The starting design is an antibody Fv modelled against a DUF2147 domain-containing protein from Roseobacteraceae. Binding effects and structures are all computational predictions, with no experimental measurement behind them.

Target sequence: MRSIVLACVFGLWASAPAYAKDSIVGVWQTEPDRKELTSHIEVAPCGAGYCGRVLRAFDPTGAEVTTRNIGRMLFWDMKPQDNGTFGGGAAYVPILNVTTSNVALTLSGERLEVKGRVGLMRGTQVWTRLR

Starting design: VH: EVQLVESGGGLIQPGGSLRLSCAASGLTSNSLLNSWVRQAPGKGLEWVSVIFANGATLYADSVKGRFTISRDNSKNTLYLQMNSLRAEDTAVYYCARRQNFSESWGQGTLVTVSS VL: DIQMTQSPSSLSASVGDRVTITCQASQDIDDALNWYQQKPGKAPKLLIYDASTLYTGVPSRFSGSGSGTDFTFTISSLQPEDIATYYCQQFDFTTMTFGQGTRLEIK

Predicted complex (target, then binder):
Amino acid sequence: MRSIVLACVFGLWASAPAYAKDSIVGVWQTEPDRKELTSHIEVAPCGAGYCGRVLRAFDPTGAEVTTRNIGRMLFWDMKPQDNGTFGGGAAYVPILNVTTSNVALTLSGERLEVKGRVGLMRGTQVWTRLR
Amino acid sequence: EVQLVESGGGLIQPGGSLRLSCAASGLTSNSLLNSWVRQAPGKGLEWVSVIFANGATLYADSVKGRFTISRDNSKNTLYLQMNSLRAEDTAVYYCARRQNFSESWGQGTLVTVSS
Amino acid sequence: DIQMTQSPSSLSASVGDRVTITCQASQDIDDALNWYQQKPGKAPKLLIYDASTLYTGVPSRFSGSGSGTDFTFTISSLQPEDIATYYCQQFDFTTMTFGQGTRLEIK
Repeated sequence: MRSIVLACVFGLWASAPAYAKDSIVGVWQTEPDRKELTSHIEVAPCGAGYCGRVLRAFDPTGAEVTTRNIGRMLFWDMKPQDNGTFGGGAAYVPILNVTTSNVALTLSGERLEVKGRVGLMRGTQVWTRLR
Repeated sequence: EVQLVESGGGLIQPGGSLRLSCAASGLTSNSLLNSWVRQAPGKGLEWVSVIFANGATLYADSVKGRFTISRDNSKNTLYLQMNSLRAEDTAVYYCARRQNFSESWGQGTLVTVSS
Repeated sequence: DIQMTQSPSSLSASVGDRVTITCQASQDIDDALNWYQQKPGKAPKLLIYDASTLYTGVPSRFSGSGSGTDFTFTISSLQPEDIATYYCQQFDFTTMTFGQGTRLEIK
């Protein structure tokens, strides 16, 4: 076979184009919420940090649904911290309808732990990388 | 300072309905969540239902489909509509409200479900 | 659902004693744990949130520690007014589960 076909074929098949690196950038799937909806969150650089925005939402059957949160910025200004997490930014907590600066992200392989606190309340989710 | 007062408890036959109310006085600021917690005589605490600031609700399996939590923010009042009551629903029902850095409980209202 | 198991179910202690109550979660809940005190005929009262943070106005003899699955509540020097039933509660945005309670009495 021609060398070009071998290199292209195996390069295309052997290397996933959206490898998860040591970065939180990507698209992440949330845990189901209280209405059993899941969301896809895009995490990307914004300003001096990283932002997360709701792209799409799905019901328990996997059908795409429209919610008031589509397009909403969930967190912003998240920056690398000395302890290996991302913080120093803020997050909007839809279920509580408030913004908090007490939010941290922890990357571990294909998983992103999202931890938030609002006063006496706290919540933790683990998101799974989609790309 | 938020003060909570439950009302609407009483004696009811199995299969009956009651609506509990929890009136809040004092500050009118938004709560993060409002909940109902019950305690059967001589037993421990059992959460019943919660309504979050965005209107989302959650129910314990034992009451799901029979109880409905709701609120009227203009009256600062939380409700629990209880239908198809059973003897095991007999309890003191507390309402609770959580703000950012405070938590308030009412004094409780007794519901007795008995023939 | 998360199960919360308290130990002991009841205990008696003397005024001035150090009292310890434990709570075990069926899965890792990080520090999402509250401790409540309930006196007979009264509503529960929050003492500790986030496993170890004292709620406003709670005396410093009360403390909490732990994370993950194993948690401890301590009264450093028992007072007569501490007679109550104590509950741990797992509480976050998804679940709200009480332990079965620990009845504390004075000898």

Numbering is sequential along each chain. Antibody residues are marked HC (heavy chain) or LC (light chain), and unmarked residues belong to the target.

The Fv covers two stretches of the target, Val93 to Leu96 and Lys115 to Gly123. HC CDR2 forms backbone hydrogen bonds with Ile95, HC CDR3 follows the loop carrying Gly119 and Leu120, and LC Phe93 touches both stretches. LC Asp30, Asp31 and Asp50 form salt bridges with a basic patch of Lys115, Arg117 and Arg122.

## Step 1: LC 93

Mutating LC phenylalanine 93 to tyrosine probably causes a large loss in affinity. The original ring lies against Val93, Leu96, Met121, Arg122 and Gly123, whereas the variant cannot be placed reliably. This largely nonpolar site may offer the added hydroxyl no partner.

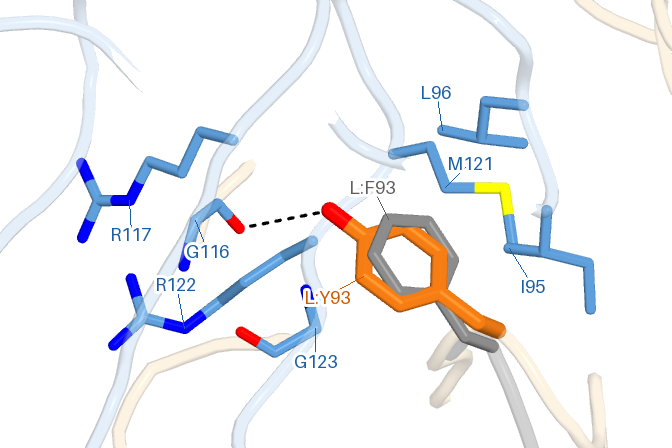
LC phenylalanine 93 to tyrosine near Leu96, Met121 and Arg122, with the old side chain gray, the new one orange and target residues blue. Each close-up shows one of several predicted models, with close polar atoms joined by dashes; the discussion ignores those that don't recur across predictions.

## Step 2: LC 92

When LC aspartate 92 to lysine is modelled, the complex is strongly destabilized. The aspartate only grazes Arg122, yet its replacement leaves no dependable binding mode. A positive charge beside the basic patch is plausibly repelled.

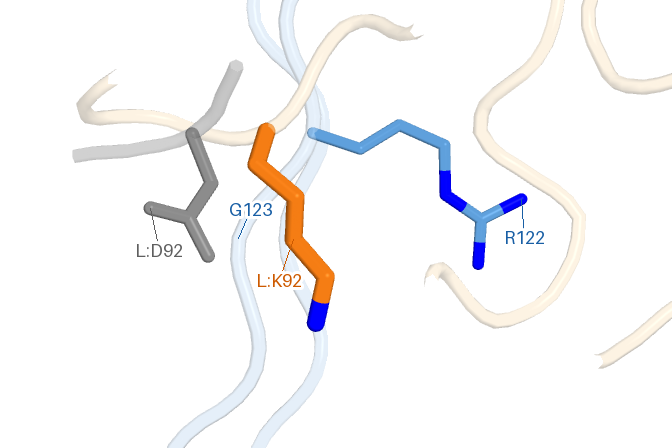
LC aspartate 92 to lysine, with Arg122 and Gly123.

## Step 3: HC 54 and 98

HC asparagine 54 to lysine with HC arginine 98 to isoleucine is predicted to be a wash. HC Lys54 keeps the backbone hydrogen bond to Ile95 and trades contact with Pro94 for Asn97. HC Ile98 meets Leu120 and Met121 as the arginine does, suggesting that nonpolar contact matters more here than charge. The starting design remains the current lead.

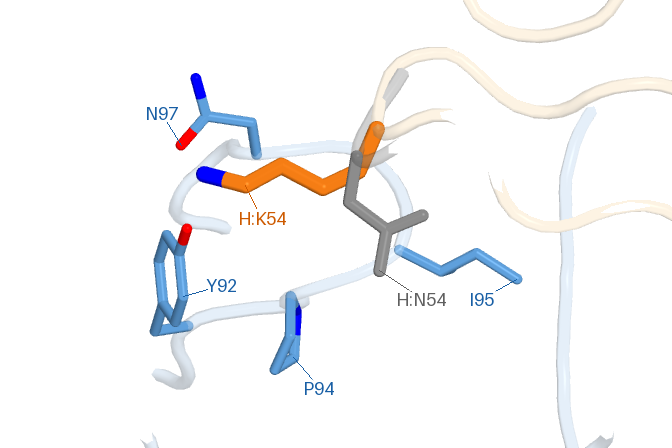
HC asparagine 54 to lysine, with Pro94, Ile95 and Asn97.

## Step 4: HC 52 and LC 55

The computed effect of HC phenylalanine 52 to proline with LC tyrosine 55 to arginine is negative. The proline still touches Ile95, but the arginine gives up the tyrosine's contact with Leu120, and HC Leu32 loses Val118. Removing either aromatic ring from its hydrophobic partner could be responsible.

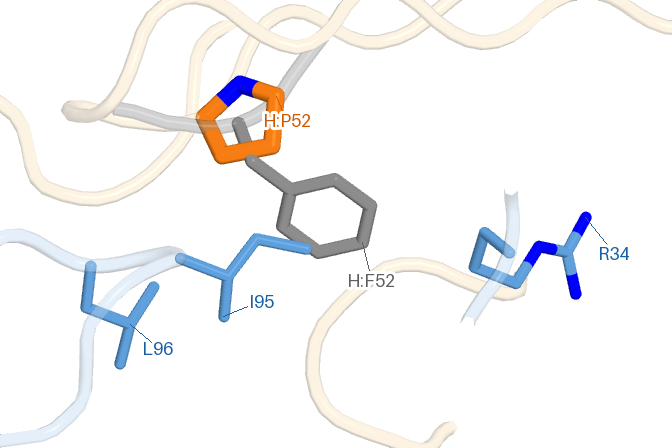
HC phenylalanine 52 to proline, with Arg34, Ile95 and Leu96.

## Step 5: HC 52

HC phenylalanine 52 to tyrosine probably brings a gain in affinity, and the variant becomes the current lead. Both rings rest on Ile95. The hydroxyl finds no identified partner, so the contacts leave the gain unexplained.

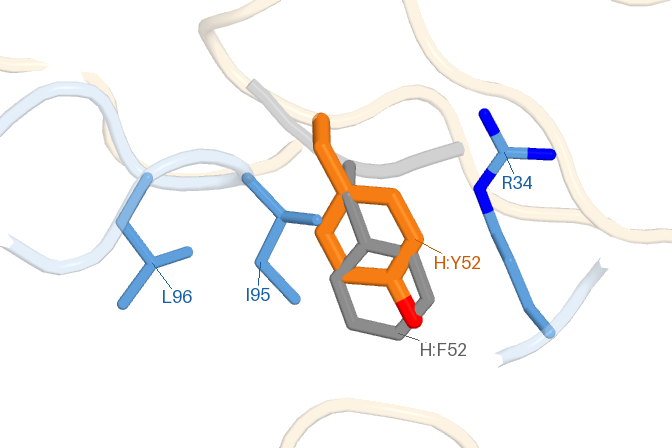
HC phenylalanine 52 to tyrosine, with Arg34, Ile95 and Leu96.

## Step 6: HC 52

Modelling HC tyrosine 52 to serine destabilizes the complex. Serine still reaches Ile95, and contacts appear between HC Leu33 and Leu96 and between LC Thr94 and Arg34. A hydroxyl alone seems a poor substitute for a broad ring over Ile95, and the tyrosine stays.

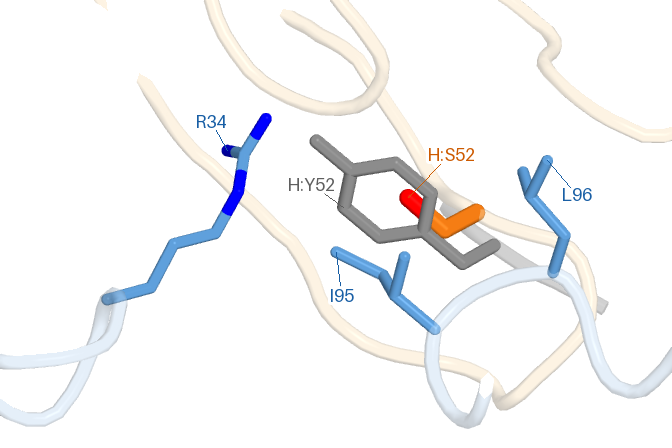
HC tyrosine 52 to serine, with Arg34, Ile95 and Leu96.

## Step 7: HC 100 and 103

HC asparagine 100 to threonine with HC glutamate 103 to aspartate is predicted to be a major setback. In the current lead, HC Asn100 hydrogen-bonds to the backbones of Gly119 and Leu120, while HC Glu103 brushes Leu120. The variant's placement is uncertain. HC CDR3 may be disturbed, but neither mutation can be singled out.

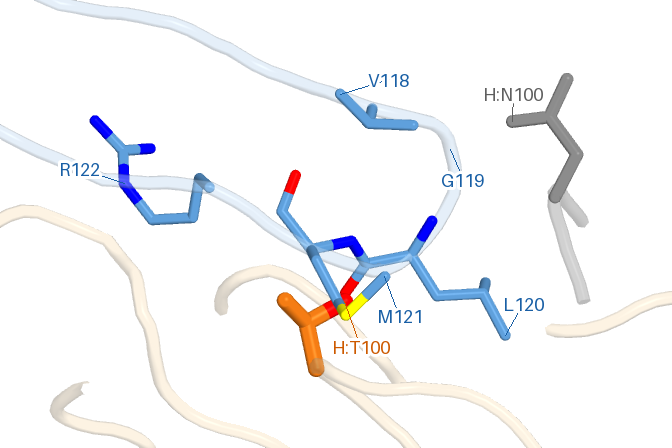
HC asparagine 100 to threonine, overlaid on the earlier pose, with Val118 through Arg122.

## Step 8: HC 102

The predicted effect of HC serine 102 to phenylalanine on binding is strongly negative. The serine sits at the edge of Leu120, and the variant yields no trustworthy complex. Although leucine is a natural partner for a ring, there may be no room for one here.

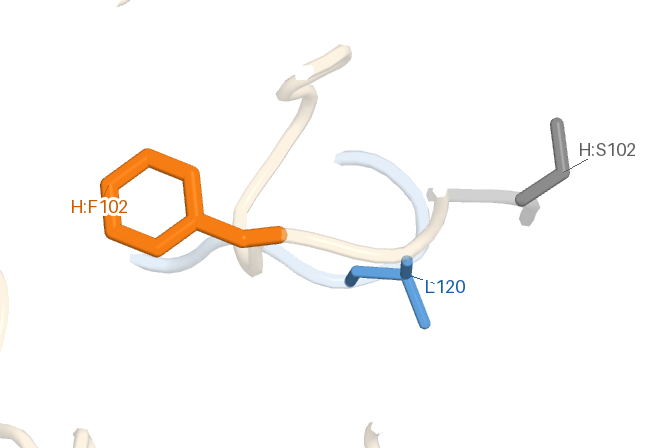
HC serine 102 to phenylalanine, overlaid on the earlier pose, with Leu120.

## Step 9: LC 91

LC phenylalanine 91 to tyrosine probably makes no real difference to affinity and is not retained. Either ring contacts Met121, while a hydrogen bond from HC Asn54 to the Pro94 backbone disappears. Unlike LC position 93, this site appears to tolerate a hydroxyl.

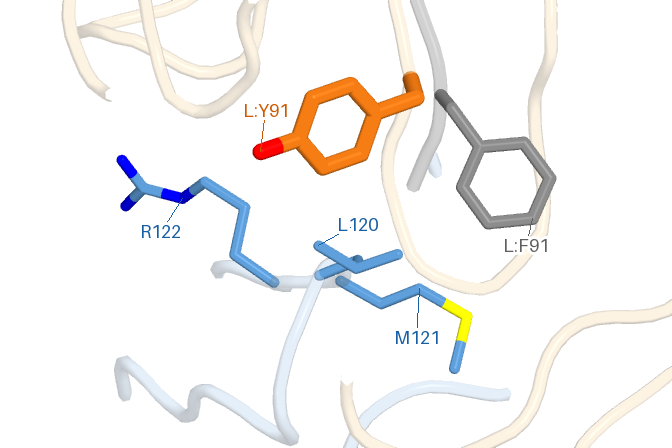
LC phenylalanine 91 to tyrosine, with Leu120, Met121 and Arg122.

## Step 10: HC 58 and 100

When HC leucine 58 to alanine and HC asparagine 100 to valine are modelled together, the complex is stabilized, and both enter the current lead. The valine gives up the hydrogen bond to Gly119, keeps the backbone bond to Leu120 and gains hydrophobic contact with Val118. The alanine largely withdraws from Arg34, which now touches and hydrogen-bonds with LC Thr94. Either change could account for the gain. Valine resembles threonine in shape, so branching alone is unlikely to explain step 7.

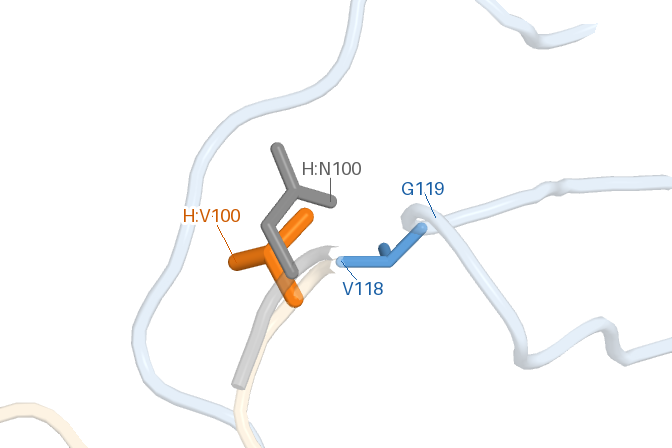
HC asparagine 100 to valine, with Val118 and Gly119.

## Step 11: LC 93 and 96

LC phenylalanine 93 to tryptophan with LC methionine 96 to phenylalanine is likely neutral for binding, and neither is kept. The larger ring reaches Gly116 and Arg117 but loses Val118 and Met121, preserving the backbone hydrogen bond to Arg122. LC position 96 makes no lasting target contact in either form. Tryptophan's fit suggests that size alone is not tyrosine's problem in step 1.

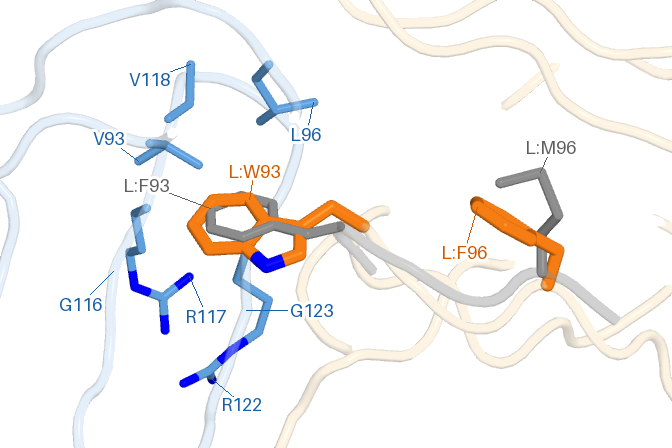
LC phenylalanine 93 to tryptophan and LC methionine 96 to phenylalanine, with nearby Val93, Leu96, Gly116 and Arg117.

## Step 12: LC 31 and 93

The computed effect of LC aspartate 31 to threonine with LC phenylalanine 93 to tryptophan is neutral, leaving the current lead unchanged. Here tryptophan retains all the phenylalanine's partners and adds Ile95, Gly116 and Arg117. The threonine replaces a salt bridge to Arg122 with a hydrogen bond, although LC Asp50 now pairs with that arginine. Wider packing and lost charge may offset each other.

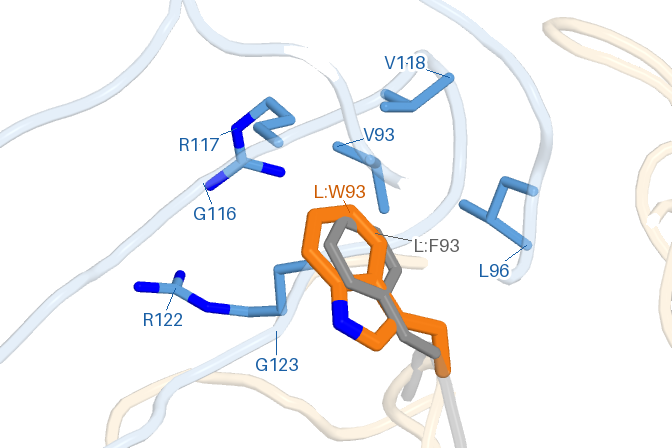
LC phenylalanine 93 to tryptophan, with Val93, Leu96, Arg117 and Arg122.

## Step 13: HC 33 and LC 93

HC leucine 33 to methionine with LC phenylalanine 93 to tryptophan probably raises affinity, and both are carried forward. The flexible methionine maintains contact with Met121, and tryptophan makes the same broad contacts as in step 12. LC Asp31 adds a backbone hydrogen bond to Arg122, and LC Asp50 a salt bridge, while HC Leu32 loses Val118 and HC Arg98 loses Leu120. Tryptophan is never tested alone, so the gain belongs to the pair.

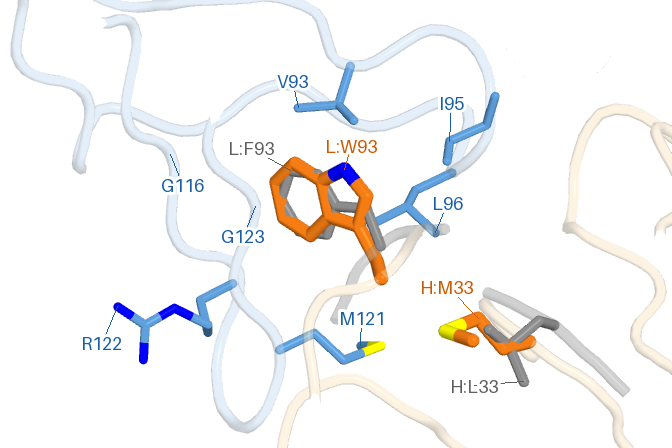
LC phenylalanine 93 to tryptophan and HC leucine 33 to methionine, with Ile95, Leu96, Met121 and Arg122.

## Step 14: HC 56 and 99

Modelling HC alanine 56 to aspartate with HC glutamine 99 to glutamate stabilizes the complex, and both join the current lead. The alanine has no persistent target contact, whereas the aspartate forms a salt bridge with Lys35. HC position 99 only skims Met121 before and after. The salt bridge is the more evident explanation, though its contribution is not isolated.

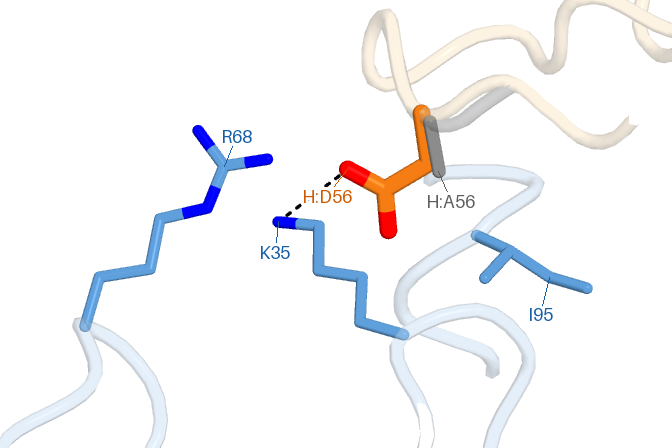
HC alanine 56 to aspartate, with Lys35, Arg68 and Ile95.

## Step 15: HC 52 and 101

HC tyrosine 52 to valine with HC phenylalanine 101 to valine is expected to be a large setback. HC Val52 still meets Ile95, but HC Val101 leaves Gly119 and only brushes Leu120. HC Arg98 and LC Leu46 gain contact with Leu120, while HC Met33 loses Leu96 and LC Trp93 loses Arg117 and Val118. The result is consistent with a need for a ring at HC position 52, although both mutations may contribute.

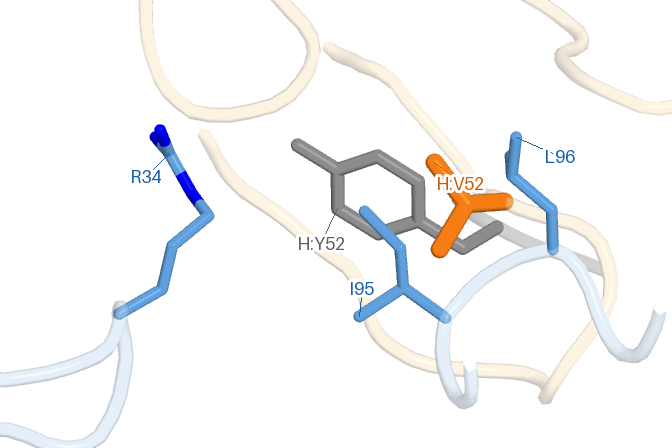
HC tyrosine 52 to valine, with Arg34, Ile95 and Leu96.

## Step 16: HC 34 and 101

The predicted effect of HC asparagine 34 to serine with HC phenylalanine 101 to aspartate is neutral, and neither is adopted. HC position 34 has no stable target contact either way. The aspartate only grazes Gly119 and Leu120, and HC Val100 loses Val118. The ring at HC position 101 thus seems dispensable here, which points toward HC position 52 as a cause of the loss in step 15.

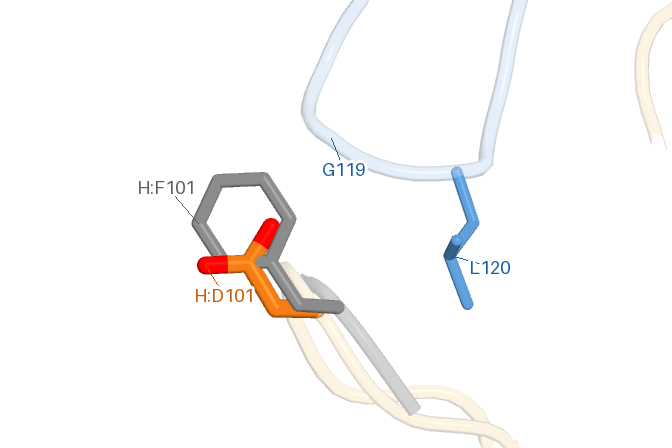
HC phenylalanine 101 to aspartate, with Gly119 and Leu120.

## Final design and target preferences

The best design is that of step 14, with a confidently modelled interface and far better predicted binding than the start. It carries HC Met33, Tyr52, Asp56, Ala58, Glu99 and Val100, together with LC Trp93.

Final sequence: VH: EVQLVESGGGLIQPGGSLRLSCAASGLTSNSLMNSWVRQAPGKGLEWVSVIYANGDTAYADSVKGRFTISRDNSKNTLYLQMNSLRAEDTAVYYCARREVFSESWGQGTLVTVSS VL: DIQMTQSPSSLSASVGDRVTITCQASQDIDDALNWYQQKPGKAPKLLIYDASTLYTGVPSRFSGSGSGTDFTFTISSLQPEDIATYYCQQFDWTTMTFGQGTRLEIK

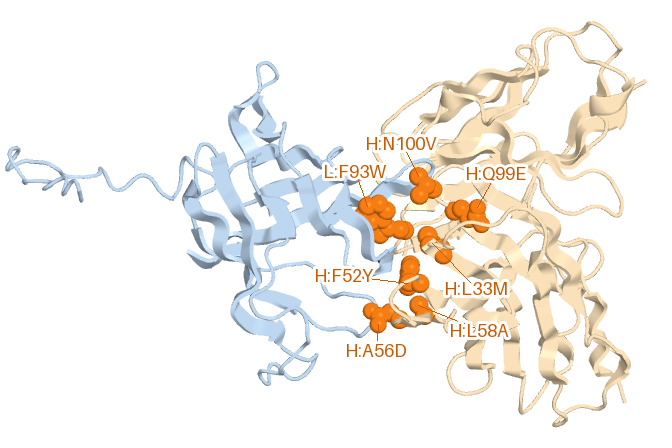
The final complex, with the target pale blue, the binder pale orange and side chains that differ from the start as orange spheres.

The predictions favor a hydrophobic center with acidic edges. Ile95 is best served by an aromatic ring at HC 52, preferably tyrosine, alongside backbone hydrogen bonds from HC 53 and 54. Phenylalanine or tryptophan at LC 93 spans Val93, Leu96 and the strand around Arg122. In the best design, HC Val100 meets Val118 and bonds to the Leu120 backbone, HC Met33 and LC Phe91 cover Met121, and LC Tyr49 and Tyr55 cover Leu120. Aspartates at LC 30, 31 and 50 complement the basic patch, and one at HC 56 reaches Lys35.

The predictions disfavor tyrosine at LC 93, lysine at LC 92, a bulky ring at HC 102 and small side chains at HC 52. The pairings of HC Thr100 with HC Asp103 and of HC Pro52 with LC Arg55 also fare poorly, though their individual effects remain unresolved.